Designing a minibinder for a DinB-like protein

Much of this site is helical surface made of aromatic rings, methionines and small residues, bordered by loops and polar groups. The chemical problem is to cover that uneven, oily surface closely without burying unpartnered charges. The target is a DinB-like domain-containing protein from unclassified Armatimonadota, possibly a single domain of it.

Target sequence: MNTFDDAVREWVSGAMSCYISDLSALTHEQLAASPAGHGRAAYDYSYEVAVVNDRIAQRMSGIEPEPWPFEGWMVCPDEYRDPEKISARVADSLEKILAAWDGLSAEDRMKPIETQNGTQYPVGMMHFASMHTMYHGGQLNLVQAMAGDLEVHWS

Starting binder, 72 residues: SDEEEKYEKQIFLWGMLFMVRFLKKKMGLPEEKAEELMDEVYELLDKENPTFEEINEVMQKIIEAAYELAEQ

Here is the predicted structure of the unmutated complex.
Amino acid sequence: MNTFDDAVREWVSGAMSCYISDLSALTHEQLAASPAGHGRAAYDYSYEVAVVNDRIAQRMSGIEPEPWPFEGWMVCPDEYRDPEKISARVADSLEKILAAWDGLSAEDRMKPIETQNGTQYPVGMMHFASMHTMYHGGQLNLVQAMAGDLEVHWS
Amino acid sequence: SDEEEKYEKQIFLWGMLFMVRFLKKKMGLPEEKAEELMDEVYELLDKENPTFEEINEVMQKIIEAAYELAEQ
Repeated sequence: MNTFDDAVREWVSGAMSCYISDLSALTHEQLAASPAGHGRAAYDYSYEVAVVNDRIAQRMSGIEPEPWPFEGWMVCPDEYRDPEKISARVADSLEKILAAWDGLSAEDRMKPIETQNGTQYPVGMMHFASMHTMYHGGQLNLVQAMAGDLEVHWS
Repeated sequence: SDEEEKYEKQIFLWGMLFMVRFLKKKMGLPEEKAEELMDEVYELLDKENPTFEEINEVMQKIIEAAYELAEQ
């Protein structure tokens, strides 16, 4: 895959796959804990990764998402506070964002999308998704390191 | 607080490690370059209190490496 569009897709897919692998290495206790007594729980920012991806998928599909429902940091709902369920939720969001990207023609990927938050481009949305995932991937790795796990869990 | 700021800096540094490892493992960044970048991040992790300017300088090197890969 050597086209620009294939590279954009691979960055998101690759970053998300690495994230899910690292996420799968954490126990319920680790996912629920507030690191250092004030950090966000991994359940919460992992759910945020999924919701952000879903919203990007909606915008690329021509649907304006409902307003962001939280006044502050997102909190993972009880439904997904289970290791298998949060991983599945994140994986589902990857499927949705890739499907939305794949559903755009090459021409449409170059066109701006008007949103509540201004003009955005599909490539910019995909880059944001990958960077947002990698940032929170660092948070996961810090949780793992604090528990003594310095392994890379990616295949 | 100072503790919260130090924790936020650790999050940035670990995110940078994630990014370099990703570039190496999935995007073809040469191992020698990846080791160089990771050593720079680990040097910052070993400091008692690195500045955001020092952190951002290393982040710029990582971003530049990513752009060079995308041009290939």

All structures and outcomes here come from computer prediction, with nothing measured at the bench. Each candidate makes one or two swaps in the current lead, initially the starting binder, and replaces it only if predicted to bind better.

Q: Binder Phe18, in helix 1, lies against target Cys18, Met134, Gly137 and Trp154. What does Phe18Leu do?

A: Predicted binding is about unchanged, so the lead stays. However, the binder sits differently and Leu18 has no consistent partner, so leucine is not simply taking over the ring's job.

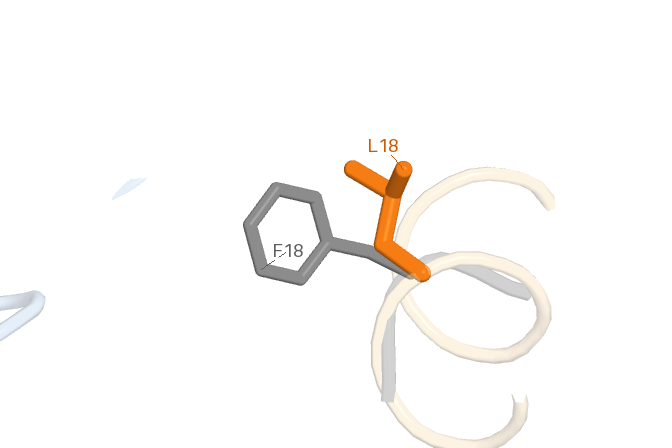
Phe18Leu, with the old binder overlaid on the new pose, the old side chain gray and the new orange; target residues, blue in other close-ups, are too distant to appear. Dashes in these pictures mark polar contacts in a single prediction; the text goes by what most predictions agree on, which may be fewer bonds.

Q: Further along helix 1, binder Phe22 nestles among target Trp11, Gly14, Ala15, Met134 and Trp154. What follows from Phe22Ala?

A: The swap is predicted to weaken binding, and no reliable placement emerges. A methyl group probably cannot fill the hollow over the target's small glycine and alanine.

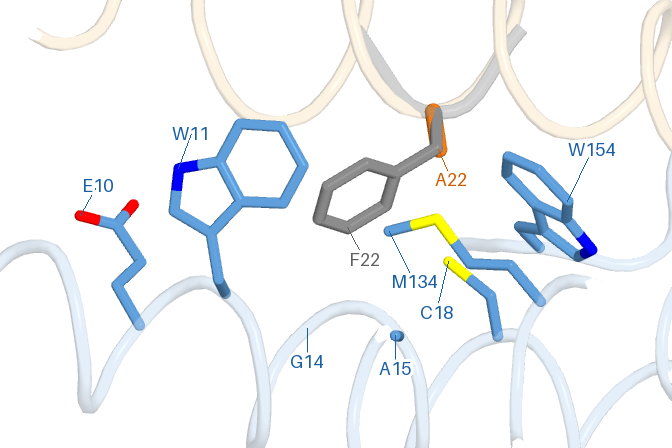
Phe22Ala, overlaid on the earlier pose, with target Trp11, Gly14, Ala15, Met134 and Trp154.

Q: Binder Trp14, also in helix 1, covers target Gly138, Asn141, Leu142 and Ala145. How does Trp14Tyr fare?

A: It makes little predicted difference and is not adopted. Tyrosine reaches the same residues, suggesting that either flat ring can cover this patch.

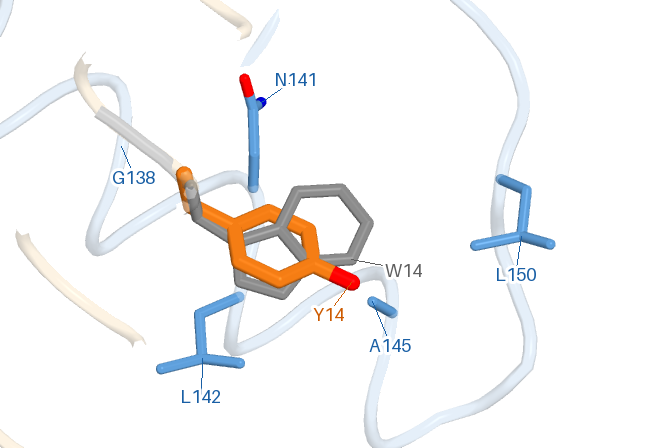
Trp14Tyr with target Gly138, Asn141, Leu142 and Ala145.

Q: In helix 1, binder Tyr7 rests on target Gly39 and Leu142, while Phe22 fills its hollow. What about Tyr7Lys with Phe22Trp?

A: The pair leaves predicted binding roughly level and is set aside. The binder shifts, with Lys7 grazing target Trp73 and Tyr135, and Trp22 meeting Ala7 and Trp11. This different arrangement says little about either swap in the original one.

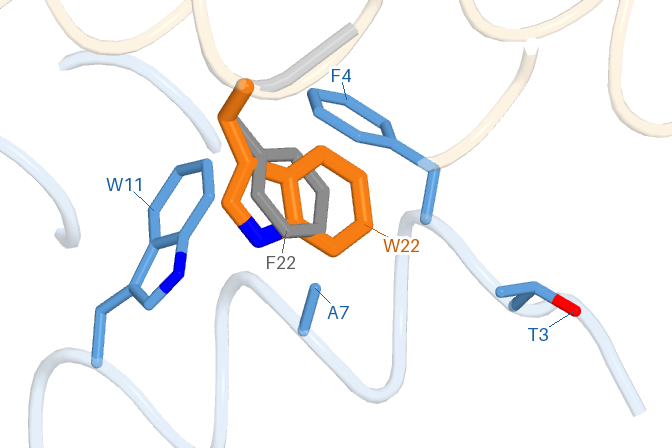
Phe22Trp with target Thr3, Phe4, Ala7 and Trp11, the old binder overlaid on the new pose.

Q: What if Trp14Met changes the binder residue lying over target Gly138 and Leu142?

A: Binding is predicted to weaken, and the complex becomes uncertain. Since tyrosine is tolerated, the patch seems to need a broad, rigid face that flexible methionine lacks.

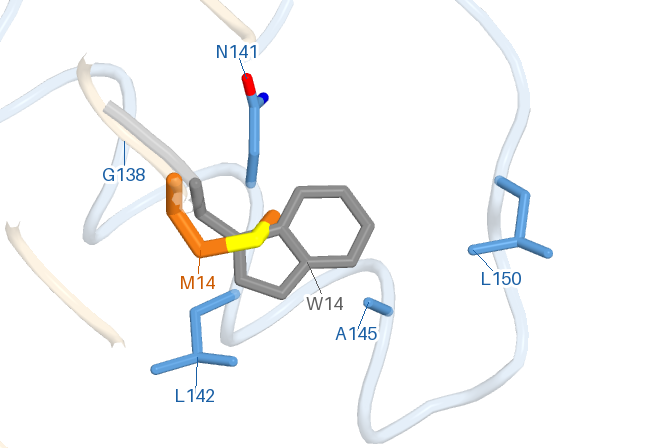
Trp14Met with target Gly138, Asn141, Leu142 and Ala145.

Q: Binder Phe18 touches target Met134 and Trp154, among others, and neighboring Met19 meets target Met131 and Met134. What comes of Phe18His plus Met19Ala?

A: Together they are predicted to weaken binding, with no dependable pose. A more polar ring and a shortened side chain could each cost oily contact, and their effects cannot be separated.

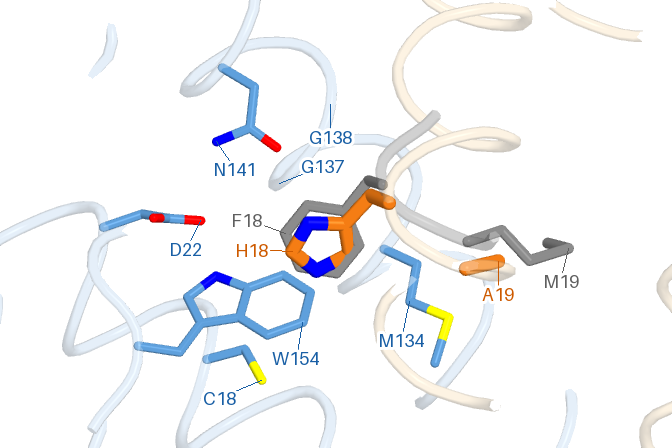
Phe18His and Met19Ala with target Cys18, Met134, Gly137 and Trp154.

Q: Binder Glu3, at the start of helix 1, has no regular target partner. What is the effect of Glu3Asp?

A: The prediction hardly moves, and the lead stands. Asp3 keeps the charge and only brushes target His38, apparently too little to matter.

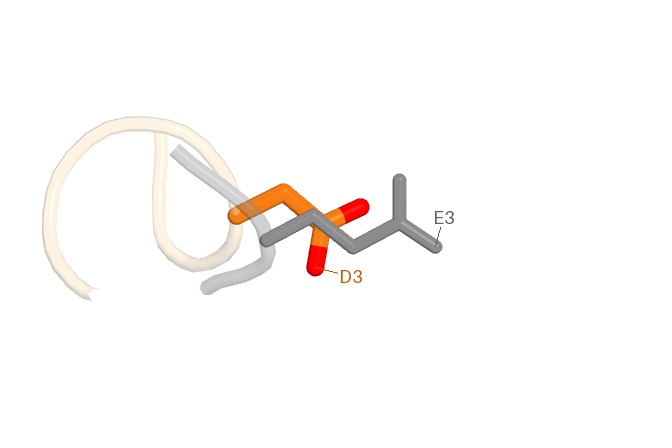
Glu3Asp, with no target residue near enough to draw.

Q: Next door, binder Glu4 lightly touches target His38. How does Glu4His compare?

A: Predicted binding is much the same, so Glu4 stays. His4 makes no lasting contact, suggesting that the original touch contributes little.

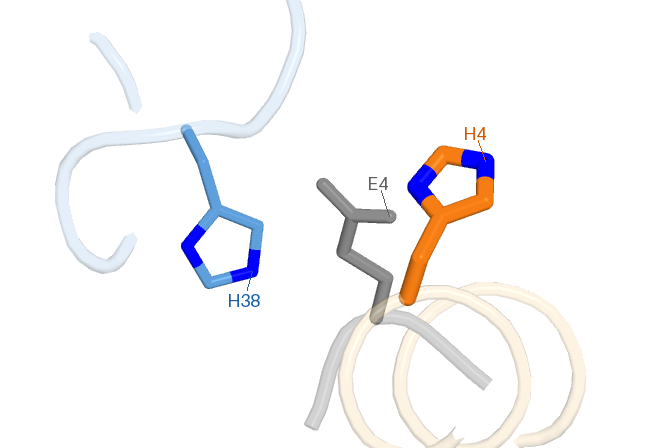
Glu4His with target His38.

Q: Binder Gln10, in helix 1, skims target Leu142. What happens with Gln10Thr?

A: This swap is predicted to strengthen binding, and the candidate becomes the current lead. Thr10 also just skims Leu142, while binder Tyr7 loses its contact with that residue. The contacts do not explain the gain.

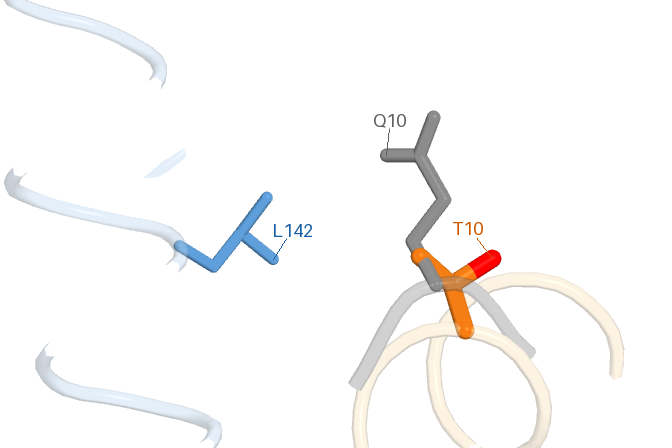
Gln10Thr with target Leu142.

Q: In binder helix 3, neither Met59 nor Glu71 consistently reaches the target. What do Met59Phe and Glu71Leu do together?

A: They are predicted to strengthen binding, and both carry forward. Phe59 meets target Met131, and Leu71 meets target Phe4. Elsewhere, binder Ile63 gains target Met131, Tyr67 gains His127, and Lys25 gains Val152. Wider nonpolar coverage by helix 3 is a plausible cause, though this candidate cannot divide the credit.

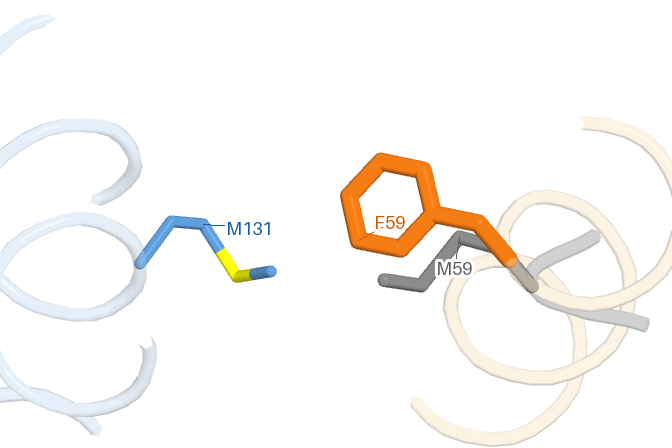
Met59Phe with target Met131.

Q: Binder Ala70, in helix 3, sits against target Phe4 and Trp11. Where does Ala70Lys lead?

A: Weaker binding is predicted, so alanine stays. Lys70 keeps Trp11 but loses Phe4. Although binder Leu23 gains target Trp11, Tyr67 loses it, Ile63 leaves Met131, and Lys25 leaves Val152. A long, charged side chain probably disturbs the close fit against these rings.

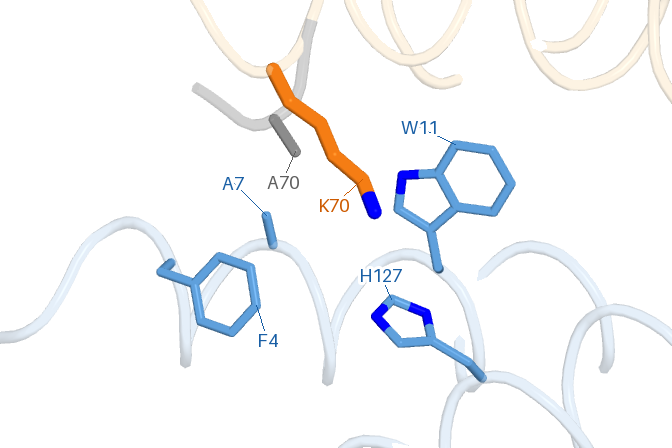
Ala70Lys with target Phe4, Ala7, Trp11 and His127.

Q: Binder Leu71 leans on target Phe4. What does Leu71Glu, restoring the starting residue, do?

A: The reversal is predicted to weaken binding and is dropped. Glu71 finds no partner, binder Ala70 loses target Phe4, and Lys25 loses Val152. This isolates a contribution from leucine, likely because it suits an aromatic neighbor better than a carboxylate does.

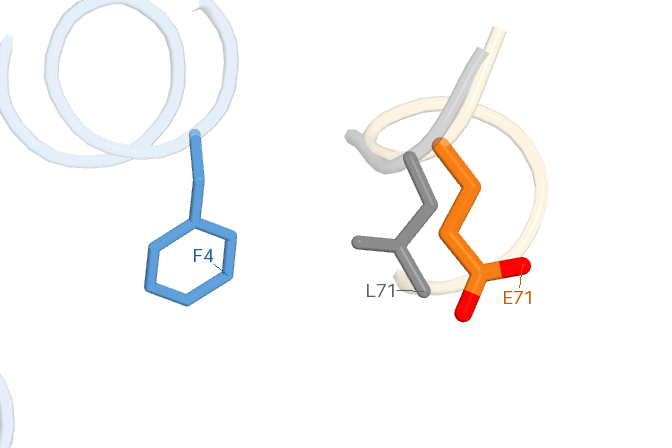
Leu71Glu with target Phe4.

Q: In helix 1, binder Phe12 contacts target Tyr135, and Phe22 lies between target Trp11 and Trp154. What results from Phe12Met with Phe22Met?

A: The pair is predicted to weaken binding sharply, leaving no trustworthy placement. The earlier alanine result makes loss of the ring at 22 a suspect, but neither methionine is tested alone.

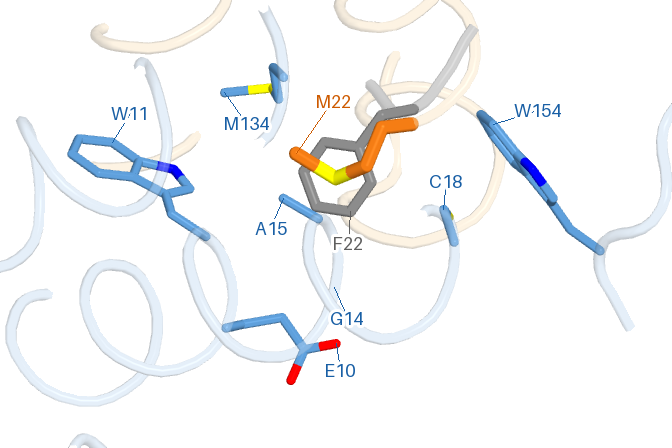
Phe22Met with target Trp11, Gly14, Ala15, Met134 and Trp154.

Q: What if Phe12Lys alone changes the binder residue beside target Tyr135?

A: Binding is predicted to strengthen, giving a new lead. Lys12 only grazes Tyr135. Binder Tyr7 gains target Pro35, while Phe59 loses Met131 and Leu71 loses Phe4. These mixed changes offer no clear explanation, but the ring at 12 appears dispensable.

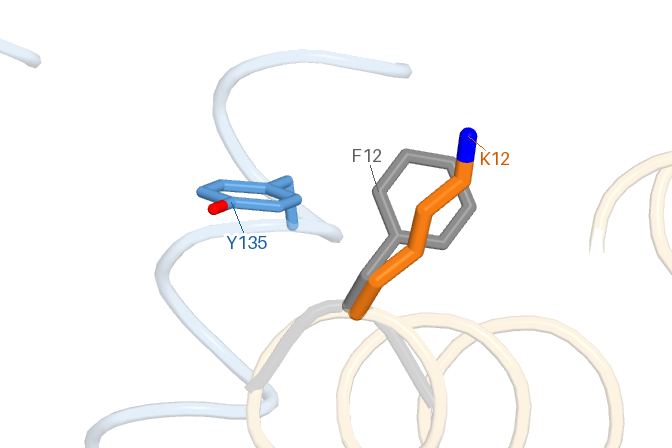
Phe12Lys with target Tyr135.

Q: Binder Glu8, in helix 1, makes glancing contact with target Tyr135. How does Glu8Tyr do?

A: No real change in binding is predicted, and Glu8 remains. Tyr8 merely brushes target Trp73, so the ring seems to find little surface to cover.

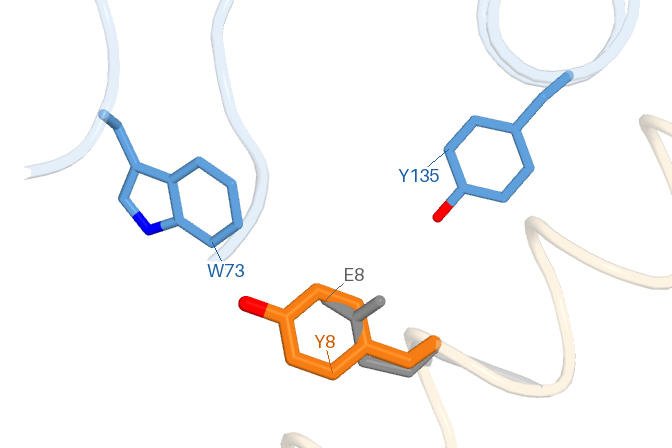
Glu8Tyr with target Trp73 and Tyr135.

Q: In helix 1, binder Thr10 skims target Leu142, and Lys25 lies along target Val152 and Trp154. What about Thr10Gln with Lys25Arg?

A: The combination is predicted to strengthen binding and takes the lead. Both new residues keep their predecessors' partners, and binder Tyr7 regains target Leu142. Arginine's flat, charged tip may suit the tryptophan ring. Neither swap is isolated here, although the earlier preference for threonine at 10 points tentatively to arginine.

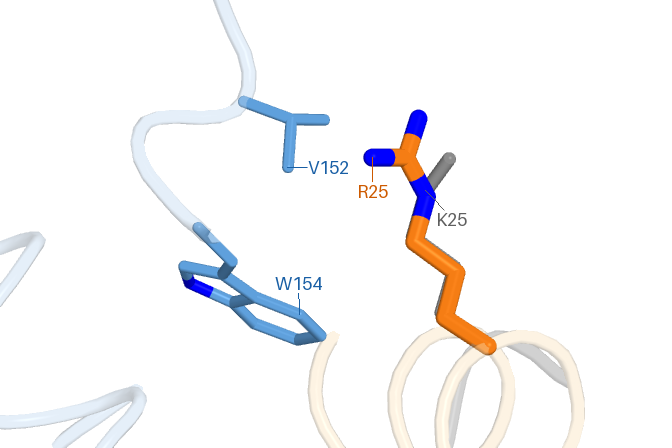
Lys25Arg with target Val152 and Trp154.

Q: Binder Arg25 contacts target Val152 and Trp154, while Lys26 touches target Cys18 and hydrogen-bonds to the backbone of Ser155. What do Arg25Phe and Lys26Phe do?

A: They are predicted to weaken binding greatly and are discarded. Phe25 retains only Trp154, and Phe26 keeps Cys18 without the hydrogen bond. Binder Leu23 gains target Trp11, but Ile63 loses Met131, and Tyr67 loses Phe4 and Trp11. This edge probably favors long side chains with polar tips, though either swap could be responsible.

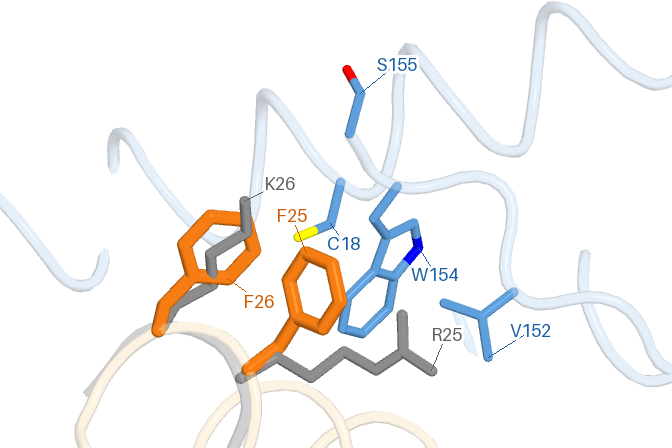
Arg25Phe and Lys26Phe with target Cys18, Val152, Trp154 and Ser155.

Q: Binder Arg21, in helix 1, rests against target Trp154. What is the result of Arg21Lys?

A: Predicted binding holds about steady, and the lead is unchanged. Lys21 keeps the contact, suggesting that either long, positive side chain serves.

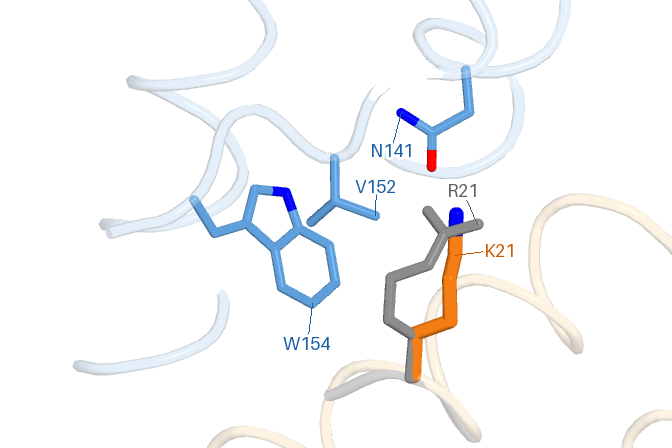
Arg21Lys with target Asn141, Val152 and Trp154.

The best design overall carries Phe12Lys, Lys25Arg, Met59Phe and Glu71Leu, with position 10 back to glutamine. It is predicted to bind far more strongly than the starting binder, and its interface is modelled with confidence.

Final sequence: SDEEEKYEKQIKLWGMLFMVRFLKRKMGLPEEKAEELMDEVYELLDKENPTFEEINEVFQKIIEAAYELALQ

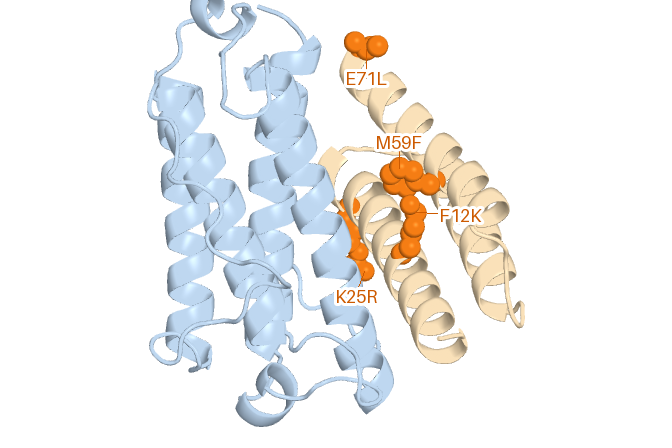
The final complex, with the target pale blue, the binder pale orange and side chains that differ from the start as orange spheres.

The predictions favor a binder whose first helix presents a row of rings. Position 14 takes tryptophan or tyrosine over target Gly138 and Leu142. Phe18 beside target Met134 appears to help set the pose, and Phe22 fills the hollow by target Gly14 and Ala15. Binder Tyr7, Ile11, Met19 and Met27 extend this surface, though none is tested alone.

Around target Trp154, the favored side chains are long and positive: arginine or lysine at binder position 21, arginine at 25, and lysine at 26, which reaches the backbone of target Ser155. Helix 3 adds a second patch, with small Ala70 and nonpolar Leu71 against target Phe4, Ile63 against Met131, and Tyr67 hydrogen-bonding to His127. At binder position 12, lysine is preferred to phenylalanine, while the swaps tried at 3, 4 and 8 matter little.

The predictions argue against methionine at binder position 14, alanine at 22, lysine at 70, glutamate at 71, and paired phenylalanines at 25 and 26. They also disfavor histidine at 18 combined with alanine at 19, and methionines at both 12 and 22.